The target is the probable copper-transporting ATPase HMA5 from the NPAAA clade, possibly a single domain of it: MAAMGGSGSSHRLGRASLVGKYLEVLAKGKTSDAIAKLMNLTPDTAILLTLDSEGNVVGEEEIDSRLIQKNDVIKIIPSAKVASDGLVIWGQSHVNESMITGEARPVAKRKGDTVIGGTMNENGVACTRQL

The starting binder is a nanobody (VHH) of 119 residues: QVQLQESGGGLVQAGGSLRLSCAASGSISRLAIMGWYRQAPGKLRELVAAITSSGSTDYADSVKGRFTISRDNAKNTVYLQMNSLKAEDTAVYYCNAARFLPDDYYDYWGQGTQVTVSS

Backbone model:
């Protein structure tokens, strides 16, 4: 965990910051309730694309999902969990939404479709603008 | 307004190689992502490979280690080097590109080029 945290990211709290918060709670000798909360706070990650003012992708960074902000552009790769709700702006995939709808059949997603956080991307790649 | 022209498809024996090219033309100066999808008869279109303007790549698991995507940003051209081809790679390959503008997101598709791998 700490080794994964590296130095902080360029434009928001980095993994080191979240790992640091996590370690701070542990170091304070917290109760079993606090430990249970920490287990529920195990972070998922997302791939943030950094765009310049002309729309070029100039960077790509894995961030803690809890750091995602509205209008961030997130790339969803094969087999990745959809980190938060978003509008597909590029790409195509099928997404397993059974945890939401109960339907086992994956749902096709393409530009203009909404993806729901907590669902599971299958074999495609998509870029989404966060809602 | 953006046109994508694929080239390089054809018939090749299993184990062989092909190199696909896709040139973008028209009223564009910026393509955030370019890539390749494929569709075999009776199957859904699937990602093969994608590359961002910063050079980051993604590949379908079925082609990792055999296919390499690259791009020339100055020419708005993307390439797919396909090595160790298998019969299962037989498909129409489509070039795709994305342009991200502050208020709009565009994607573009080529007409496709047939790749046929025979034994």
């Amino acid at each position: 965990m700490a080794a994964m945290g590296g130095s902080g990211s360029s434009h928001r709290l980095g993994r080191a910051s979240l790992v640091g918060k996590y370690l701070e709670v542990l170091a304070k000798g917290k109760t079993s309730d606090a430990i249970a909360k920490l287990m529920n706070l195990t972070p998922d990650t997302a791939i943030l694309l950094t765009l310049d003012s002309e729309g070029n992708v100039v960077g790509e960074e894995e961030i803690d999902s809890r750091l995602i902000q509205k209008n961030d552009v997130i790339k969803i790769i094969p087999s990745a969990k959809v980190a938060s709700d978003g509008l597909v702006i590029w790409g195509q995939s099928h997404v397993n939404e059974s945890m939401i709808t109960g339907e086992a059949r994956p749902v096709a997603k393409r530009k203009g479709d909404t993806v729901i956080g907590g669902t599971m991307n299958e074999n495609g790649v998509a870029c989404t603008r966060q809602l | 307004q953006v046109q994508l022209q694929e080239s390089g498809g054809g018939l090749v024996q299993a184990g062989g190689s092909l190199r696909l090219s896709c040139a973008a033309s028209g009223s564009i100066s910026r393509l955030a992502i370019m890539g390749w999808y494929r569709q075999a008869p009776g199957k859904l279109r699937e990602l093969v490979a994608a590359i961002t303007s910063s050079g980051s790549t993604d590949y379908a698991d079925s082609v990792k280690g055999r296919f390499t995507i690259s791009r020339d940003n100055a020419k708005n051209t993307v390439y797919l080097q396909m090595n160790s081809l298998k019969a299962e790679d037989t498909a129409v390959y489509y070039c795709n590109a994305a342009r991200f503008l502050p208020d709009d997101y565009y994607d573009y598709w080529g007409q496709g080029t047939q790749v046929t791998v025979s034994s």

The site lies mostly on the target's β-strands, where nonpolar L51, V73, I89, W90, V125 and C127 are accompanied by charged E60, K75 and R129. Target loops add E54 through V57, and K111. Residues are numbered sequentially along each chain, without an antibody scheme.

All structures are predicted, and every effect comes from comparing computed interfaces, with nothing measured. Each step alters the parent, meaning the best design so far, and its substitutions are kept only if the variant scores above that parent.

## Step 1: R30A/Y106Q

In CDR1, R30 forms a salt bridge with target E54 and rests against N56. In CDR3, Y106 only grazes target K111. The variant scores about level with the parent, which stays. Both new residues make marginal contact, and the bridge from binder D107 to target K111 also disappears. Neither salt bridge seems essential, though new contacts by binder Y37 and L101 may compensate.

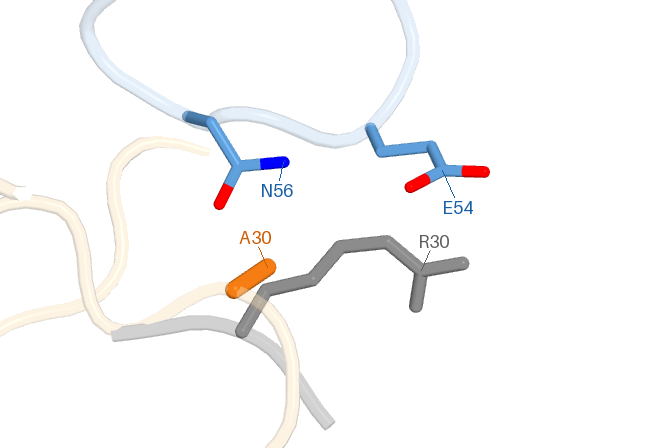
R30A near target E54 and N56, with the old side chain gray, the new one orange and target residues blue. In every panel, a dashed line is a polar contact in that particular model; a bond that most other predictions lack is treated as absent in the text.

## Step 2: A50M/A98Y

A50 in CDR2 and A98 in CDR3 both lie against target W90. Predicted binding is much weaker, and the binder cannot be placed reliably. The space around the tryptophan may be too tight for one or both larger side chains.

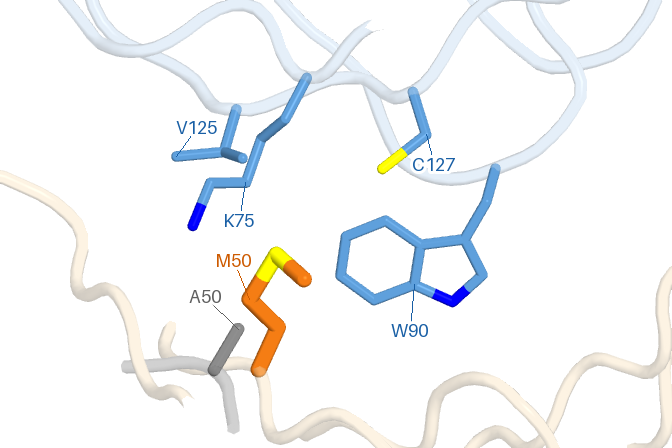
A50M with target K75, W90, V125 and C127.

## Step 3: S53I/A98D

S53 in CDR2 hydrogen-bonds to the backbone of target V57, while the methyl of binder A98 meets target W90. The predicted effect is strongly negative, leaving no dependable structure. Isoleucine lacks serine's hydroxyl, and aspartate would bury a charge beside an aromatic ring; either could be responsible.

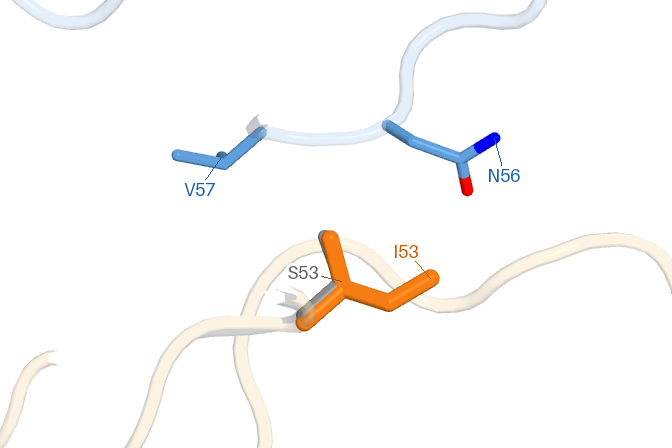
S53I overlaid on the parent's pose, with target N56 and V57.

## Step 4: S54A/F100V

S54 in CDR2 shares a backbone hydrogen bond with target V57 and touches target V58. F100 in CDR3 sits among target L51, I89, W90 and C127. The variant scores far below the parent, and its placement is uncertain. Alanine can still make backbone bonds, so suspicion falls on valine's shorter reach, although the pair does not isolate it.

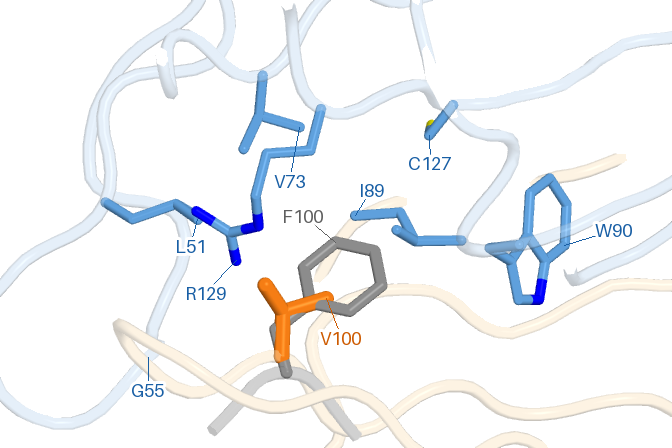
F100V amid target L51, V73, I89, W90 and C127.

## Step 5: A32W/A98M

A32 in CDR1 brushes target G55 and V57, and binder A98 adjoins target W90. Enlarging both makes predicted binding far weaker. No trustworthy complex emerges, so crowding is only a plausible explanation.

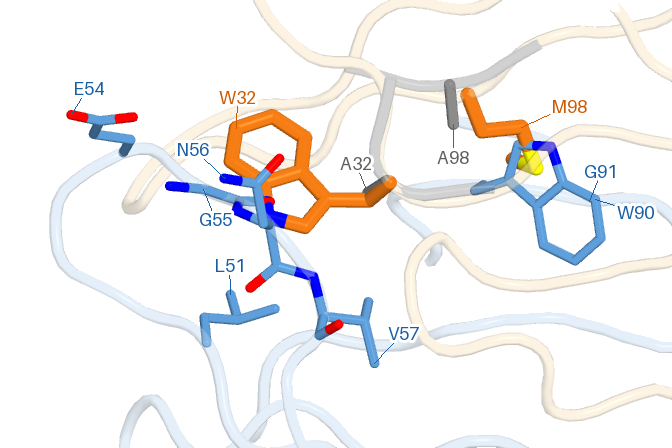
A32W/A98M overlaid on the parent's pose, near target G55, V57 and W90.

## Step 6: S56Q/A98L

S56 in CDR2 hydrogen-bonds to target E60, and binder A98 contacts target W90. The result falls far below the parent, with no settled binding geometry. Every larger residue tried at binder position 98 accompanies a large loss, which suggests limited room, but each comes with a second substitution.

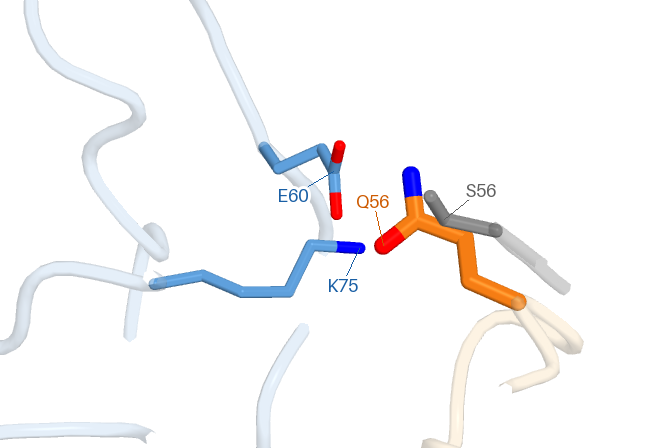
S56Q beside target E60 and K75.

## Step 7: S56G/D107E

The same S56 that bonds to target E60 now changes along with CDR3's D107, the salt-bridge partner of target K111. Predicted binding is stronger, and both substitutions enter the parent.

E107 keeps the bridge and also reaches target W90, probably thanks to its extra methylene. G56 has little contact with target E60, but binder T52 gains a hydrogen bond to it, and binder F100 picks up target V73. Either substitution could account for the gain.

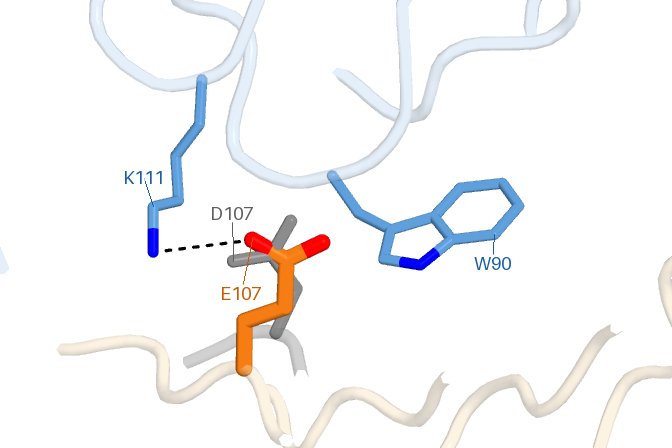
D107E with target W90 and K111.

## Step 8: Y105F

Y105 in CDR3 leans on target I89 and K111. Removing its hydroxyl has a positive predicted effect, and F105 is carried forward. It stays against target I89, contacts R129 and hydrogen-bonds to K111 through its own backbone. The gain belongs to this substitution alone, perhaps because a less polar ring sits more easily beside isoleucine.

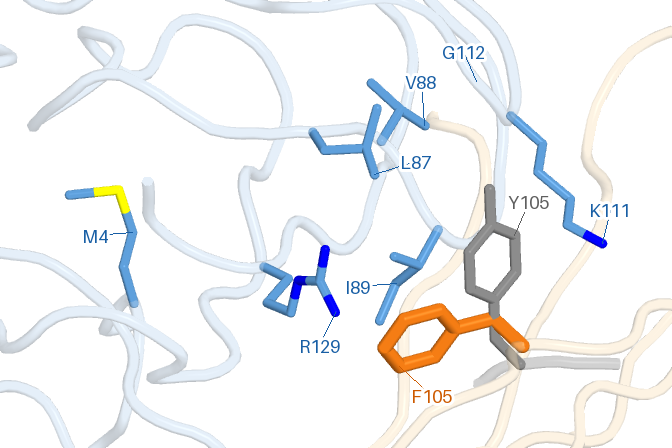
Y105F among target L87, I89, K111 and R129.

## Step 9: F100W/E107D

Binder F100 occupies the patch of target L51, I89, W90 and C127, and binder E107 also touches W90. This pair scores far below the parent. W100 keeps those neighbors and adds target L49, V57 and V73, while D107 bridges to target K111 but leaves W90. The contacts do not readily explain so large a drop; touching more residues need not mean fitting better.

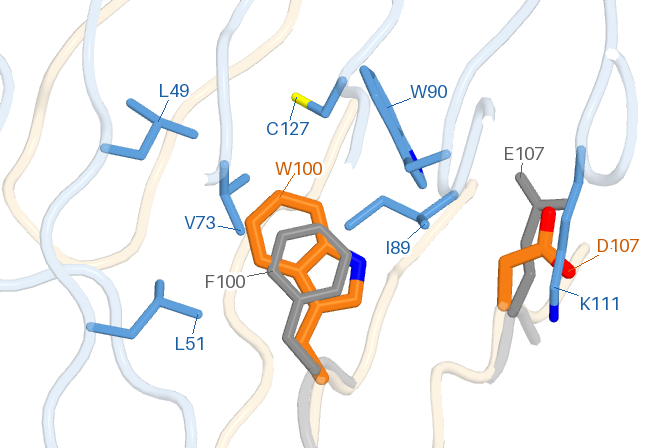
F100W/E107D with target L49, L51, V73, W90 and K111.

## Step 10: I33D/N96I

I33 in CDR1 lies against target W90, and N96 in CDR3 hydrogen-bonds to it. The predicted effect is strongly negative, and the binder's position becomes unclear. A nonpolar contact turns charged while a hydrogen-bonding side chain turns nonpolar, so both may be mismatched to the indole.

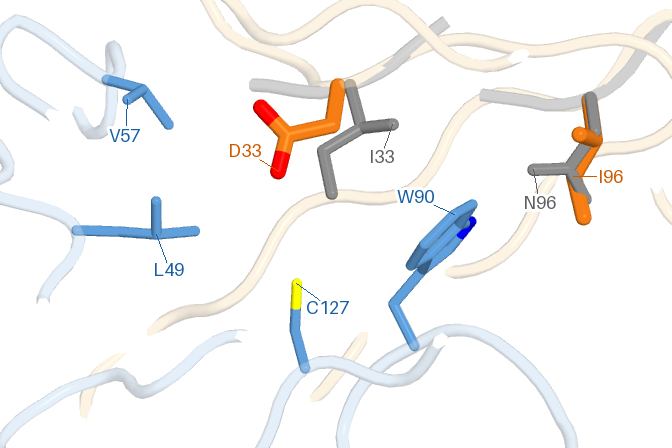
I33D/N96I overlaid on the parent's pose, with target L49, V57, W90 and C127.

## Step 11: L31V/F100L

L31 in CDR1 skims target N56, whereas binder F100 is surrounded by the target's nonpolar patch. Predicted binding is much weaker, without a reliable structure to inspect. Leucine is hydrophobic too, so the ring's size or flatness may matter, though L31V could contribute.

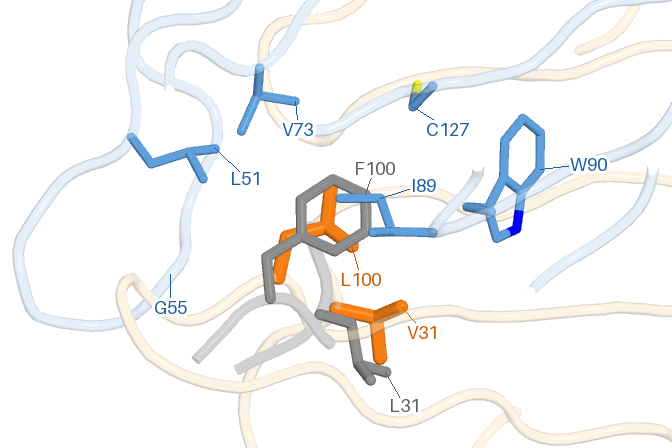
L31V/F100L with target L51, G55, I89 and W90.

## Step 12: S53G/F100L

Binder F100, in its nonpolar patch, now changes together with S53, which bonds to the backbone of target V57. The variant lands far below the parent. G53 bonds to V57 backbone to backbone, and L100 retains the patch while adding target V57 and G55. Elsewhere, among other shifts, binder F105 loses target I89. A rearranged interface may be the cost, but the local contacts give no clear cause.

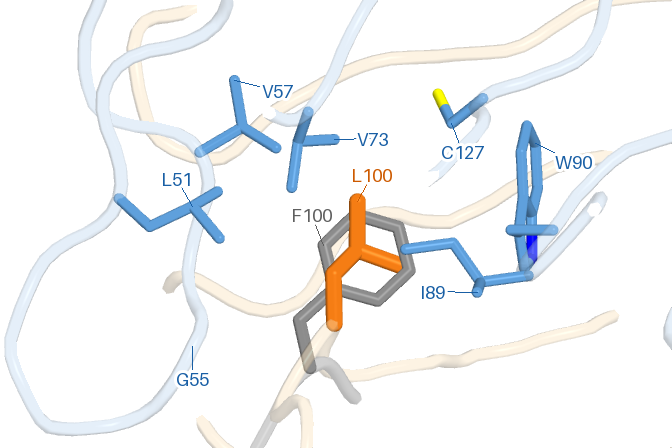
F100L with target L51, G55, V57, I89, W90 and C127.

## Step 13: R30S/D58E

In this parent, R30 makes only glancing contact with target N56. D58 in CDR2 forms a salt bridge with target K75 and touches V125. The variant scores above the parent and replaces it.

S30 meets target E54 and hydrogen-bonds to its backbone, while E58 keeps the aspartate's partners. A short hydroxyl side chain may suit the target loop, or glutamate may reach the lysine more comfortably; the two effects cannot be separated.

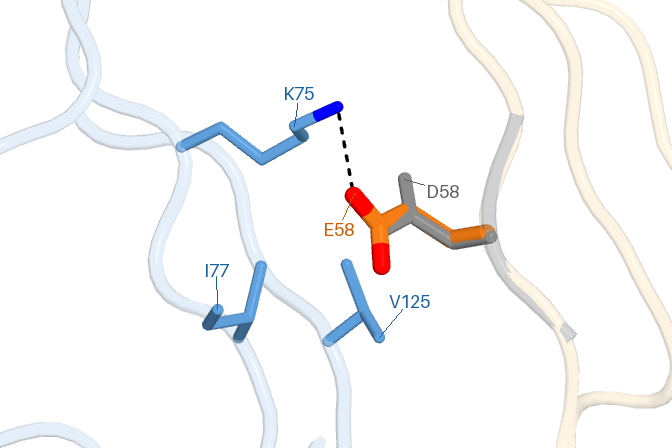
D58E beside target K75, I77 and V125.

## Step 14: S53A/F100G

Binder S53 bonds to the backbone of target V57, and binder F100 contacts target L51, V73, I89, W90 and C127. Predicted binding is far weaker, and no convincing arrangement is found. Glycine presumably leaves the patch uncovered and loosens CDR3, while alanine removes a hydroxyl.

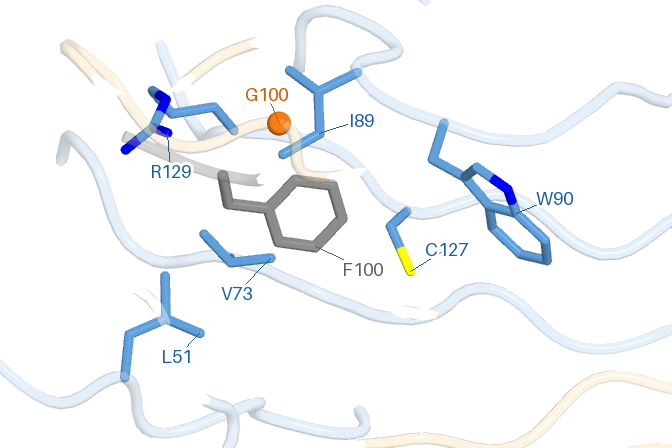
F100G overlaid on the parent's pose, with target L51, V73, I89, W90 and C127.

## Step 15: I33V

Binder I33, next to target W90, is shortened by one carbon. The predicted effect is negative. V33 still touches W90, and binder E58 and P102 gain contacts with target I77 and R129, respectively. No lost partner explains the decline, but valine may cover the indole less snugly.

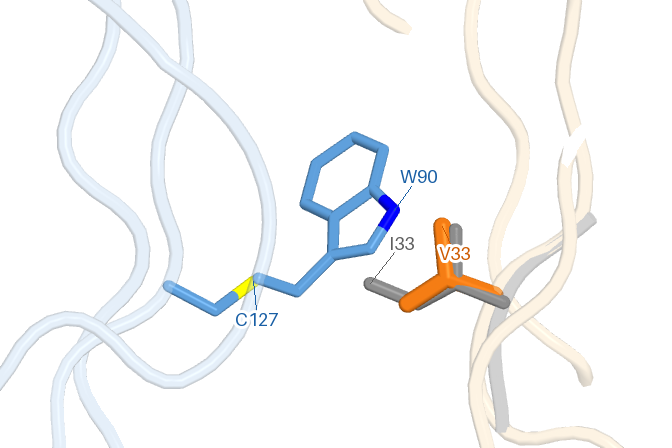
I33V beside target W90 and C127.

## Step 16: A50G/T52H

In CDR2, A50 touches target W90, while T52 lies against target V57 and E60 and hydrogen-bonds to the latter. Together the substitutions score far below the parent. G50 nearly loses W90, and H52 keeps V57 and the hydrogen bond but fits less closely against E60. A gap beside the tryptophan, the bulk of histidine, or both could be at fault.

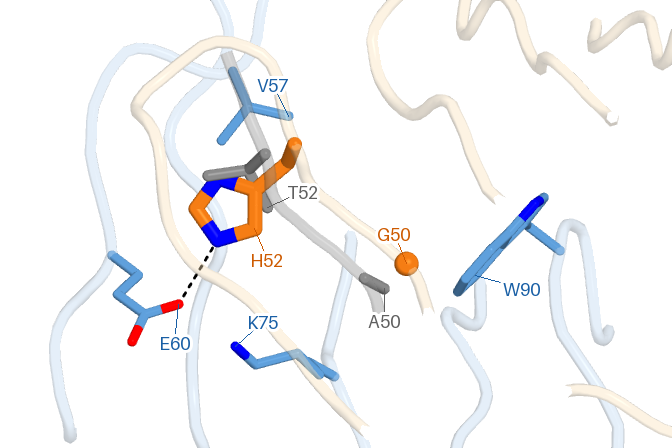
A50G/T52H with target V57, E60, K75 and W90.

## Step 17: A32G/F100S

Binder A32 sits at the fringe of target G55 and V57, and binder F100 fills the nonpolar patch. The predicted effect is strongly negative, with the complex too uncertain to read. Small, polar serine is probably a poor replacement for the ring, and glycine may add flexibility to CDR1.

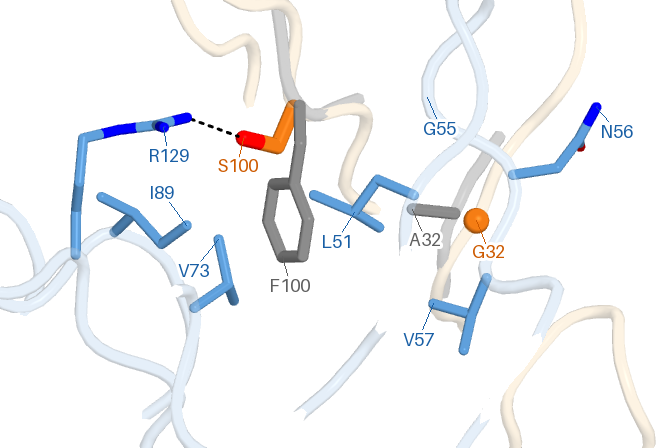
A32G/F100S near target L51, G55, V57, V73 and I89.

## Step 18: E58Y/F100L

Binder E58 pairs with target K75 and touches V125, while binder F100 spans the nonpolar patch. Predicted binding is much weaker. Y58 gives up the salt bridge, lying instead against target P78, G124 and V125 and bonding to the backbone of N123. L100 retains only target L51 and I89. Both the lost charge pair and the thinner packing plausibly contribute.

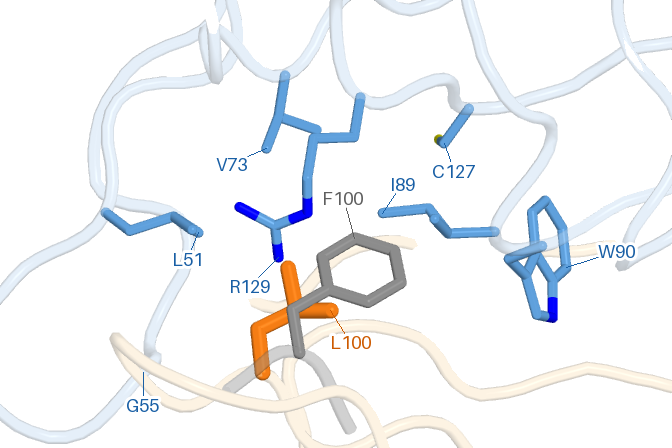
F100L with target L51, V73, I89, W90 and C127.

## What the predictions favor

The best design is the parent from step 13, which carries R30S/S56G/D58E/Y105F/D107E and scores far above the start, with a confidently predicted interface.

Its sequence is: QVQLQESGGGLVQAGGSLRLSCAASGSISSLAIMGWYRQAPGKLRELVAAITSSGGTEYADSVKGRFTISRDNAKNTVYLQMNSLKAEDTAVYYCNAARFLPDDFYEYWGQGTQVTVSS

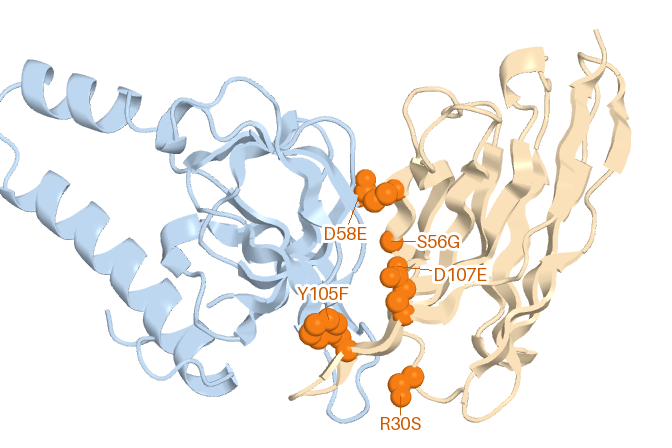
The final complex, with the target pale blue, the binder pale orange and side chains that differ from the start as orange spheres.

The predictions favor a binder that closely surrounds target W90: isoleucine at 33, alanines at 50 and 98, and a hydrogen-bonding asparagine at 96. Phenylalanine at binder position 100 covers the adjoining nonpolar patch, and another at 105 lies against target L87, I89 and K111. Only the preferences for I33 over valine and F105 over tyrosine rest on single substitutions; the rest are inferred from pairs.

Around this core, the favored residues are mostly small or acidic. Binder S30 bonds to the backbone of target E54, and binder T52, S53, S54 and G56 hold target V57 and E60 through hydrogen bonds. Glutamates at binder positions 58 and 107 face target K75 and K111.

The predictions argue against bulk at binder positions 50 and 98, aspartate at 33 or 98, trimming the side chains that meet target W90, and giving up the acid at 58. Every variant that replaces binder F100, whether with something larger, smaller or more polar, has much weaker predicted binding.